# Mutating a nanobody against the ribosomal silencing factor RsfS

Target, RsfS from an unclassified Sulfurovum: METKLELIKKILDEKKAEDIESVDLSNIDYIAQKVVIASSLGGKHTDALYIHLKEALREHGEKFVATDETEDWIVADLGDIMIHIMTPQYRKIYTIEKFLEELKQSKREFI

Starting nanobody (VHH): EVQLVESGGGVVQPGGSLRLSCVASRISFSALDMAWYRQTPGNQRDWLATIRRDGTTYYADSVKGRFTVSRDNAKNTVYLQMNSLRPEDTALYYCRDLLTPYWGQGTLVTVSS

The two are predicted to dock like this:
Amino acid sequence: METKLELIKKILDEKKAEDIESVDLSNIDYIAQKVVIASSLGGKHTDALYIHLKEALREHGEKFVATDETEDWIVADLGDIMIHIMTPQYRKIYTIEKFLEELKQSKREFI
Amino acid sequence: EVQLVESGGGVVQPGGSLRLSCVASRISFSALDMAWYRQTPGNQRDWLATIRRDGTTYYADSVKGRFTVSRDNAKNTVYLQMNSLRPEDTALYYCRDLLTPYWGQGTLVTVSS
Repeated sequence: METKLELIKKILDEKKAEDIESVDLSNIDYIAQKVVIASSLGGKHTDALYIHLKEALREHGEKFVATDETEDWIVADLGDIMIHIMTPQYRKIYTIEKFLEELKQSKREFI
Repeated sequence: EVQLVESGGGVVQPGGSLRLSCVASRISFSALDMAWYRQTPGNQRDWLATIRRDGTTYYADSVKGRFTVSRDNAKNTVYLQMNSLRPEDTALYYCRDLLTPYWGQGTLVTVSS
């Protein structure tokens, strides 16, 4: 069976998101165990990625608990997984890129 | 499930100072990067400052040198010290952890003579 994380990454990749990464936060007392972050090409692409992801997840019986939607940054809470879809420019402004780089340098989560 | 309560807003004259507080609950605060934002009517929230879990800080150019973000992990609180306030700083101020979509009600700052 395909995992929820694998489905999310597959949809984002099929819809041409870039720099798709996941971070394991299970060693931190956080409301989500994993974070998925992906870059969109622009605001309309951000919305398209979110819509496709929402529809695919609904078809697998999953619904977002909460979302915060802006033109260039969408955060969606799936309970155990937090999903970020944002432009590279917004990743830079909000320091998310630097945060992810530091986490990636400190551990290898996926294997 | 994350709860954020901002406080410390008020009315202040130009050149004045305010210190905002944000208490986060239902989450391990010491492990979080926290950020401050502000919003004027009809606009999206603008990022102001981030304080990382290790204490490293980042600021938007519009507030650099005037605002200072700090944290007290024992109190699950992040602070925004605002100095040399200007009328354009009038806004509703919010805190949030960077990774979740949850917002509090914000705290209103009005800078006027």

The site combined a target loop around Y30, strands bearing A66, D68, V75, D77, M82 and H84, and a largely helical stretch from Y90 to L103. The nanobody's CDR3 lay across the strands, CDR1 met the loop, and CDR2 and part of the framework faced the helical stretch. Numbering runs sequentially along each chain, without an antibody scheme.

All structures and binding outcomes here were computed predictions, and none was measured. Each mutant was built on the best design up to that point, the working design, and compared with it.

## CDR3 and CDR2 against the strands and helix

R96S/P101A changed two CDR3 residues: R96 formed a salt bridge with target D68, and P101 rested on target A66, T67, D68, V75, D77 and M82. The mutant ranked lower and could not be placed reliably. Losing a charge pair, a broad packing contact or both was the likely cost.

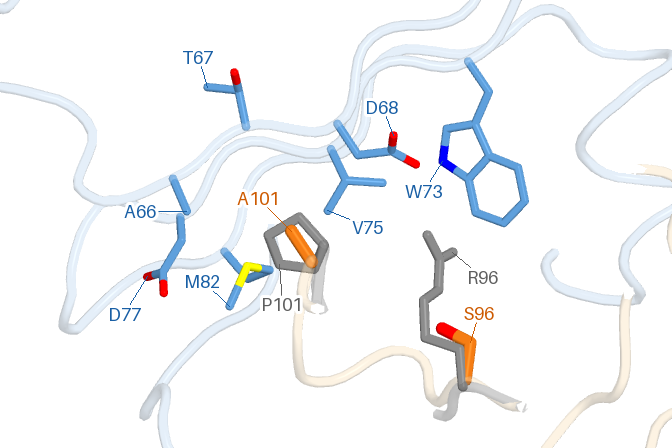
R96S/P101A laid onto the earlier pose near target D68, V75 and M82, with old side chains gray, new ones orange and target residues blue. The close-ups each come from a single predicted structure, whose polar contacts are dashed; the description keeps to bonds found in a majority of the models.

R52F/T56Y altered CDR2, where R52 leaned on target F99 and paired with target E102, while T56 had no steady partner. Predicted binding was much stronger, and this became the working design. F52 packed against target K98 and F99, whereas Y56 only grazed E102. Binder T50 gained packing and a hydrogen bond with target T95, and binder D33 eased off F99. A ring probably suited F99 and the hydrocarbon stem of K98 well enough to outweigh the lost salt bridge, though neither mutation was tested alone.

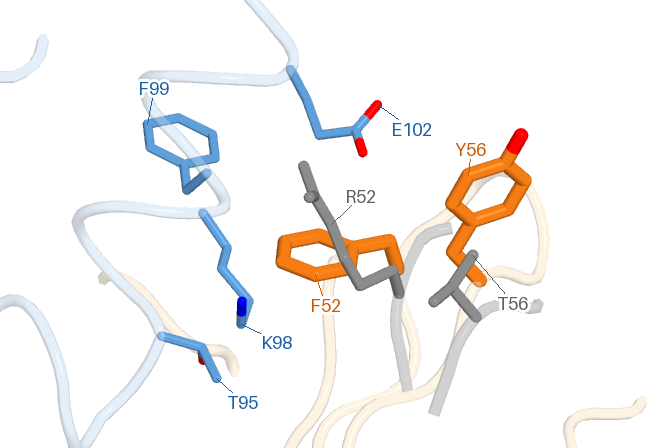
R52F/T56Y beside target T95, K98, F99 and E102.

L98I/L99R replaced two CDR3 leucines. L98 touched target I96 and F99, while L99 contacted target Y30 and F99 and made a backbone hydrogen bond to H84. This mutant ranked far lower, with no dependable binding mode. Arginine plausibly put a charge into a greasy patch, and isoleucine's earlier branch may have fitted poorly too.

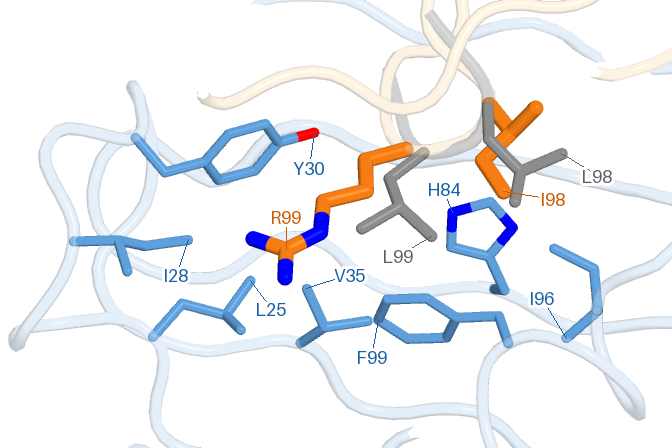
L98I/L99R laid onto the earlier pose among target Y30, H84, I96 and F99.

A31F/F52Y enlarged A31 in CDR1, which brushed target I28, D29 and Y30, and added a hydroxyl to the ring lying on target K98 and F99. It was far inferior by the score, and its placement was uncertain. F31 may have crowded the loop, or the hydroxyl may have lacked a partner.

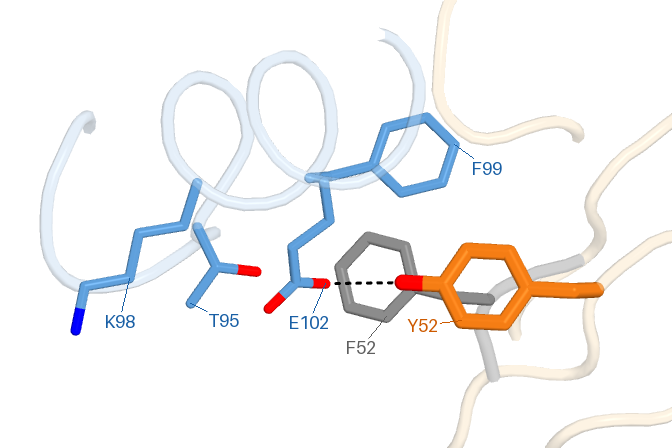
F52Y near target T95, K98, F99 and E102.

In T50N/L98F, the outgoing CDR2 threonine packed and hydrogen-bonded with target T95, and the leucine met target I96 and F99. Predicted binding was much weaker. N50 only skimmed target Y94 and T95, while F98 kept the old partners and added target W73 and Y94. Binder F52 shifted from K98 to E102, Y56 hydrogen-bonded to K98, and D33 returned to F99. The wider contacts evidently did not compensate, perhaps because the hold on T95 had loosened.

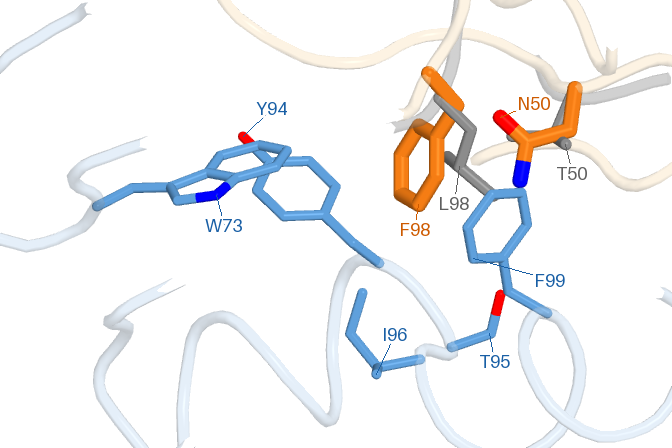
T50N/L98F with target W73, Y94, T95, I96 and F99.

F52M/L99F took the ring off target K98 and F99 and put one in place of the leucine touching target Y30, F99 and H84. The mutant ranked far lower and had no trustworthy pose. Both mutations preserved hydrophobicity, suggesting that shape mattered at one or both positions.

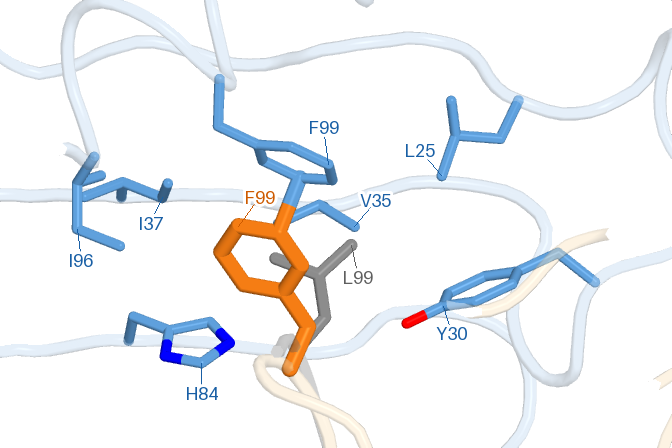
L99F amid target Y30, V35, H84, I96 and F99.

## CDR1 and the middle of CDR3

I27W/D33G changed CDR1 residues that made only glancing contact, with target D29 and F99 respectively. It was inferior by the score. Neither new residue had a steady partner, and binder W47 and T50 both lost contact with target T95. These mutations may have shifted the neighboring CDR2 and framework indirectly.

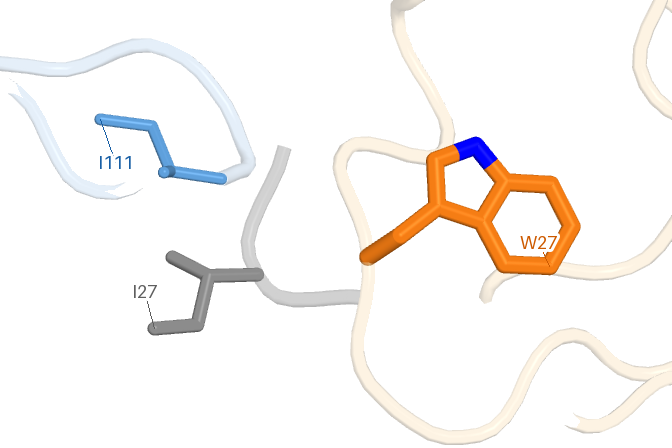
I27W with target I111, the old binder laid onto the new pose.

L98E/P101R introduced charges where L98 met target I96 and F99 and P101 covered target A66, T67, D68, V75 and D77. Predicted binding fell sharply, and no clear pose emerged. Glutamate was probably ill-suited to nonpolar neighbors, and arginine, despite the nearby aspartates, may have been too long to replace a compact proline.

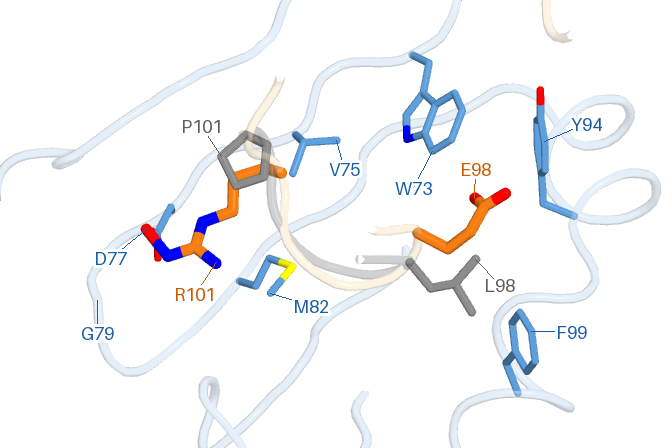
L98E/P101R near target V75, D77, M82 and F99.

L32R/T100L swapped the CDR1 leucine lying against target Y30 and the CDR3 threonine lying against target M82. It ranked far lower, without a credible docking position. Leucine might seem a natural partner for methionine, but the space may have been too tight, or R32 may have been the problem.

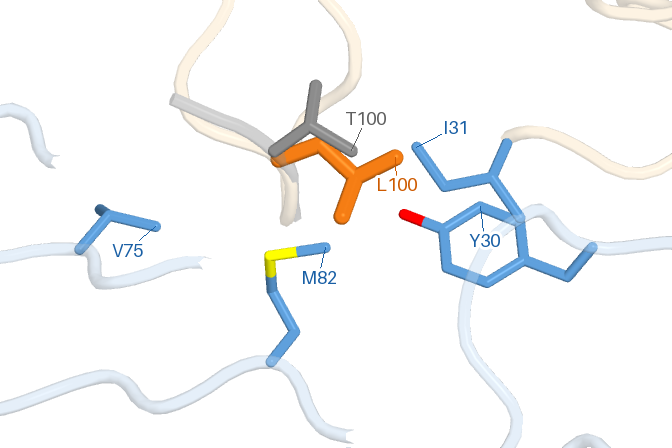
T100L laid onto the earlier pose beside target Y30, I31, V75 and M82.

L98R/T100N made the side chains facing target I96, F99 and M82 more polar. This mutant was far inferior by the score, and the complex was poorly defined. Burying a charge or an amide against those residues would likely cost hydration with little in return.

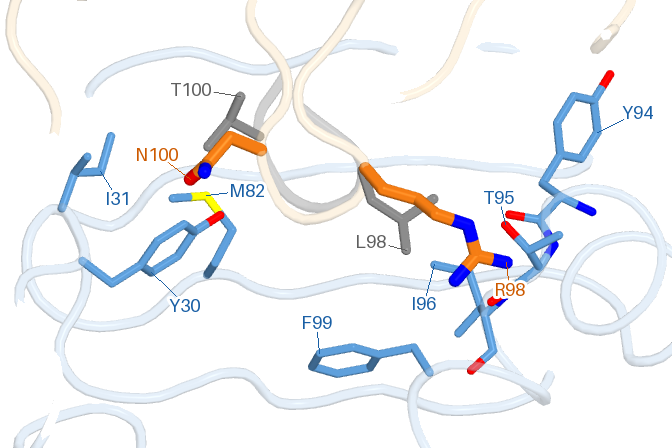
L98R/T100N laid onto the earlier pose near target M82, I96 and F99.

P101W/Y102L replaced the proline on the target strands and its neighbor Y102, which packed against target A66 and D77 and hydrogen-bonded to D77. Predicted binding was much weaker, with no reliable arrangement of the chains. Tryptophan may have overfilled the proline's spot, and leucine could not supply tyrosine's hydrogen bond.

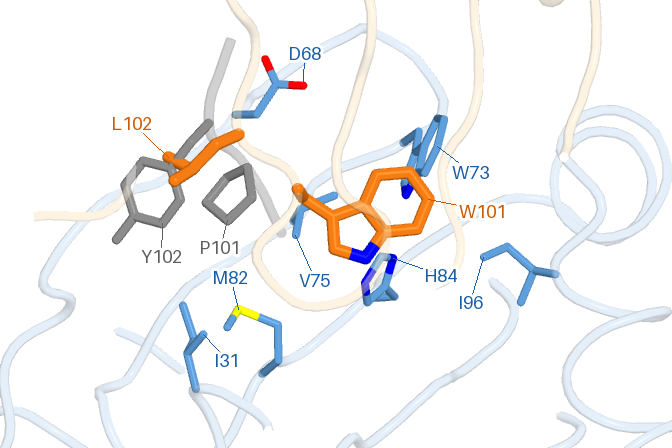
P101W/Y102L laid onto the earlier pose by target D68, W73, V75 and M82.

## The Y30 loop and the flanking contacts

A31G/Y58L removed the methyl that brushed target I28, D29 and Y30, along with the CDR2 ring resting on target K98. It ranked far lower and could not be positioned with confidence. Glycine may have loosened CDR1, while leucine offered lysine less surface and no aromatic face.

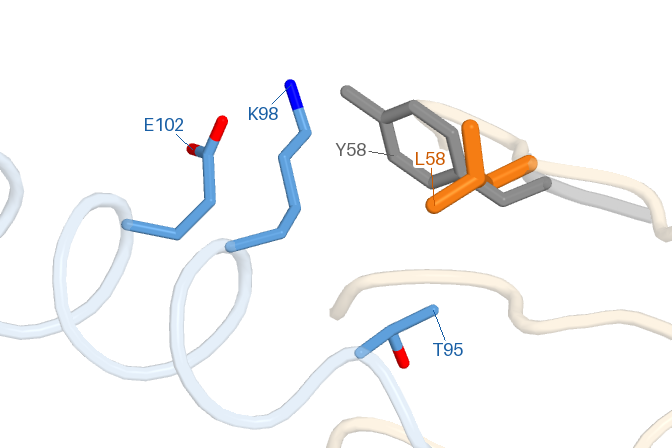
Y58L next to target T95, K98 and E102.

R26H/S28N changed R26, which had no steady target contact, and S28, which sat against target D29. The mutant ranked higher and became the working design. H26 also stayed clear of the target, but N28 hydrogen-bonded to the backbone of D29. The longer amide's reach was a plausible explanation, although an indirect contribution from H26 could not be excluded.

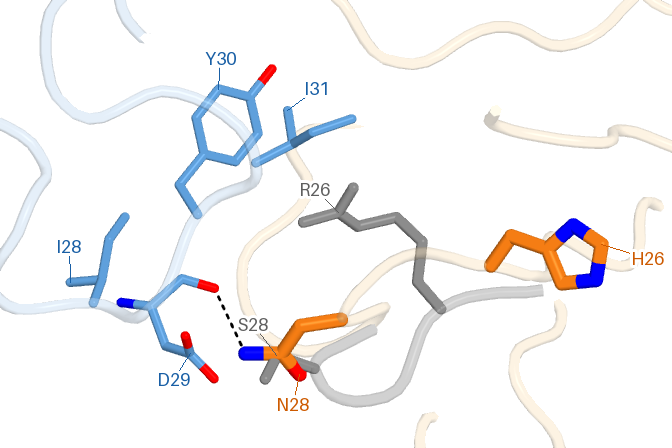
R26H/S28N alongside target I28, D29, Y30 and I31.

R53H/Y102W altered a CDR2 arginine that grazed target I28 and F99, and the tyrosine that touched target A66 and hydrogen-bonded to D77. By the score it was far inferior, and its pose was unresolved. Tryptophan can donate a hydrogen bond, but from a different position on a bulkier ring, which may not have suited D77. The histidine's share was unknown.

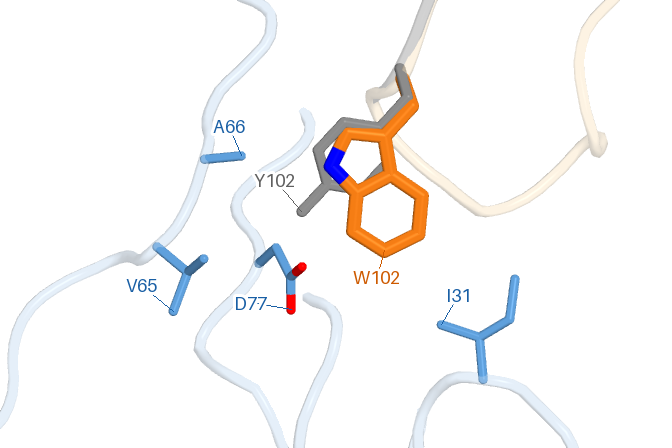
Y102W near target I31, V65, A66 and D77.

N28P/L99D replaced the asparagine bonded to the target D29 backbone and the leucine that now touched target V35 as well as Y30, F99 and H84. Predicted binding dropped steeply, leaving no convincing pose. Proline could not donate that hydrogen bond, and aspartate likely fared badly among the hydrophobic side chains.

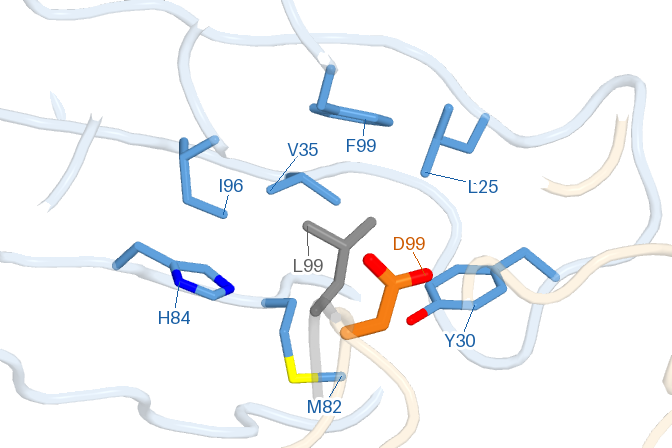
L99D laid onto the earlier pose among target Y30, V35, H84 and F99.

L32S/Y56T shrank the leucine on target Y30 and restored threonine at position 56, where tyrosine now had no steady contact. This mutant was superior by the score and was carried forward as the working design. S32 only brushed Y30, T56 grazed target E102, and binder L99 lost its contact with target V35. The contacts did not explain the gain, but it showed that Y56 was dispensable here, pointing to F52 as the likelier source of the earlier CDR2 improvement.

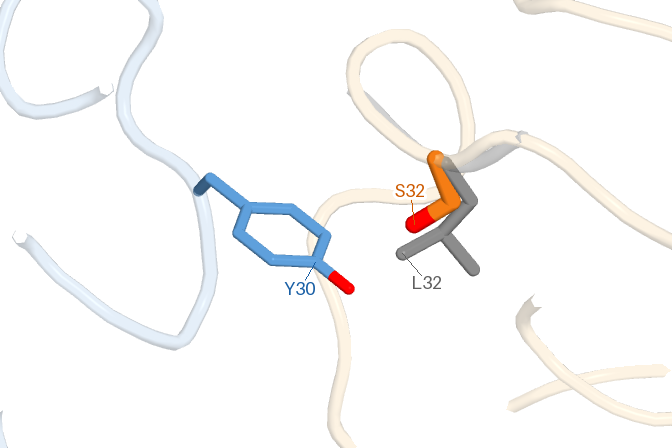
L32S beside target Y30.

A31R/T100F enlarged A31, by now packed against target I28 and Y30, and T100, still against target M82. The mutant ranked far lower, and its binding mode was uncertain. Either large side chain could have pushed apart surfaces that a small one allowed to meet.

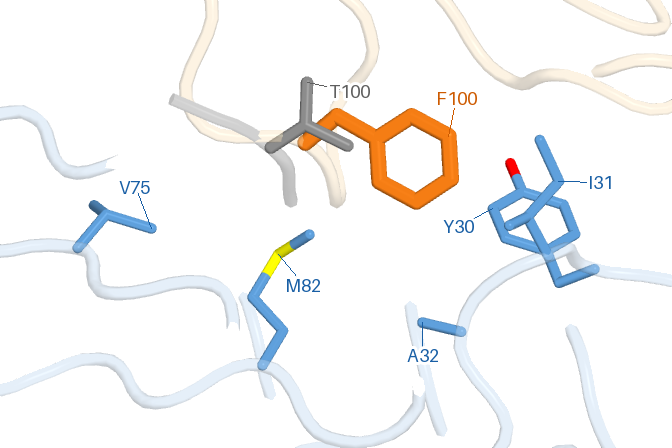
T100F near target Y30, I31, V75 and M82.

## The edges near D77 and K98

T56V/Y102F replaced a hydroxyl with a methyl at T56, which skimmed target E102, and removed the hydroxyl from binder Y102, which lay on target A66 and D77 and hydrogen-bonded to D77. Predicted binding was much weaker, with no well-supported pose. The missing bond to D77 was the likelier cause, consistent with the leucine and tryptophan mutants at 102, though each carried a second mutation.

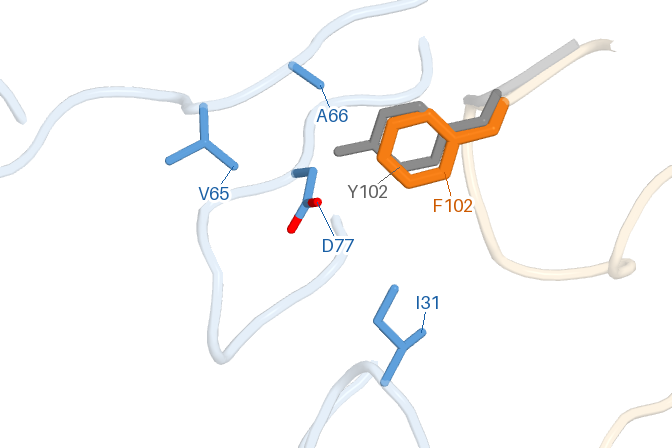
Y102F by target I31, V65, A66 and D77.

Y58L/D97E changed the tyrosine on target T95 and K98 and lengthened the CDR3 aspartate that packed and hydrogen-bonded with target Y30. It was far inferior by the score. L58 kept only K98, while E97 retained both interactions with Y30. Binder P101 regained target M82, but A31 came off target I28 and Y30, and T50 lost its hydrogen bond to T95. The smaller leucine may have weakened the T95 patch, or the longer acid may have nudged the Y30 loop away.

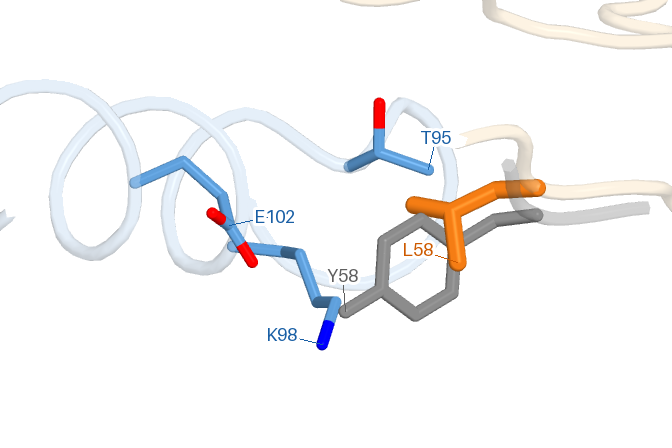
Y58L with target T95, K98 and E102.

## What the target favored

The best design overall was the one produced by L32S/Y56T, differing from the start by R26H/S28N/L32S/R52F. It ranked far higher than the starting nanobody, and its predicted interface was confident.

Its sequence: EVQLVESGGGVVQPGGSLRLSCVASHINFSASDMAWYRQTPGNQRDWLATIFRDGTTYYADSVKGRFTVSRDNAKNTVYLQMNSLRPEDTALYYCRDLLTPYWGQGTLVTVSS

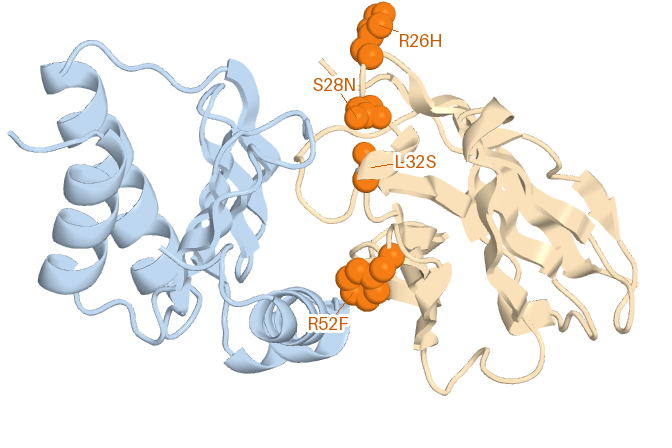
The whole final complex, with the target pale blue, the binder pale orange and side chains that differ from the start as orange spheres.

Because mutations came in pairs, preferences at single positions remained inferences. In CDR3, the predictions favored leucines at 98 and 99 against target I96, Y30 and F99, a small threonine at 100 against M82, and proline at 101 on the strands. Polar anchors surrounded this core: binder R96 and W103 to target D68, D97 to target Y30, and the Y102 hydroxyl to target D77.

Along the helical stretch, they favored phenylalanine at 52 on target K98 and F99, threonine at 50 bonded to T95, and tyrosine at 58 across T95 and K98. Framework Q44 and W47, never mutated, held target Y90 and Y94. At the Y30 loop, the preference was for alanine at 31 and an asparagine at 28 able to reach the D29 backbone, while large side chains at 32 and 56 appeared unnecessary.

The predictions argued against charge or extra bulk at 98 through 101, large residues at 31, and changes that loosened the contacts with target T95 or D77. Even conservative swaps in CDR3 appeared only in mutants that ranked much lower.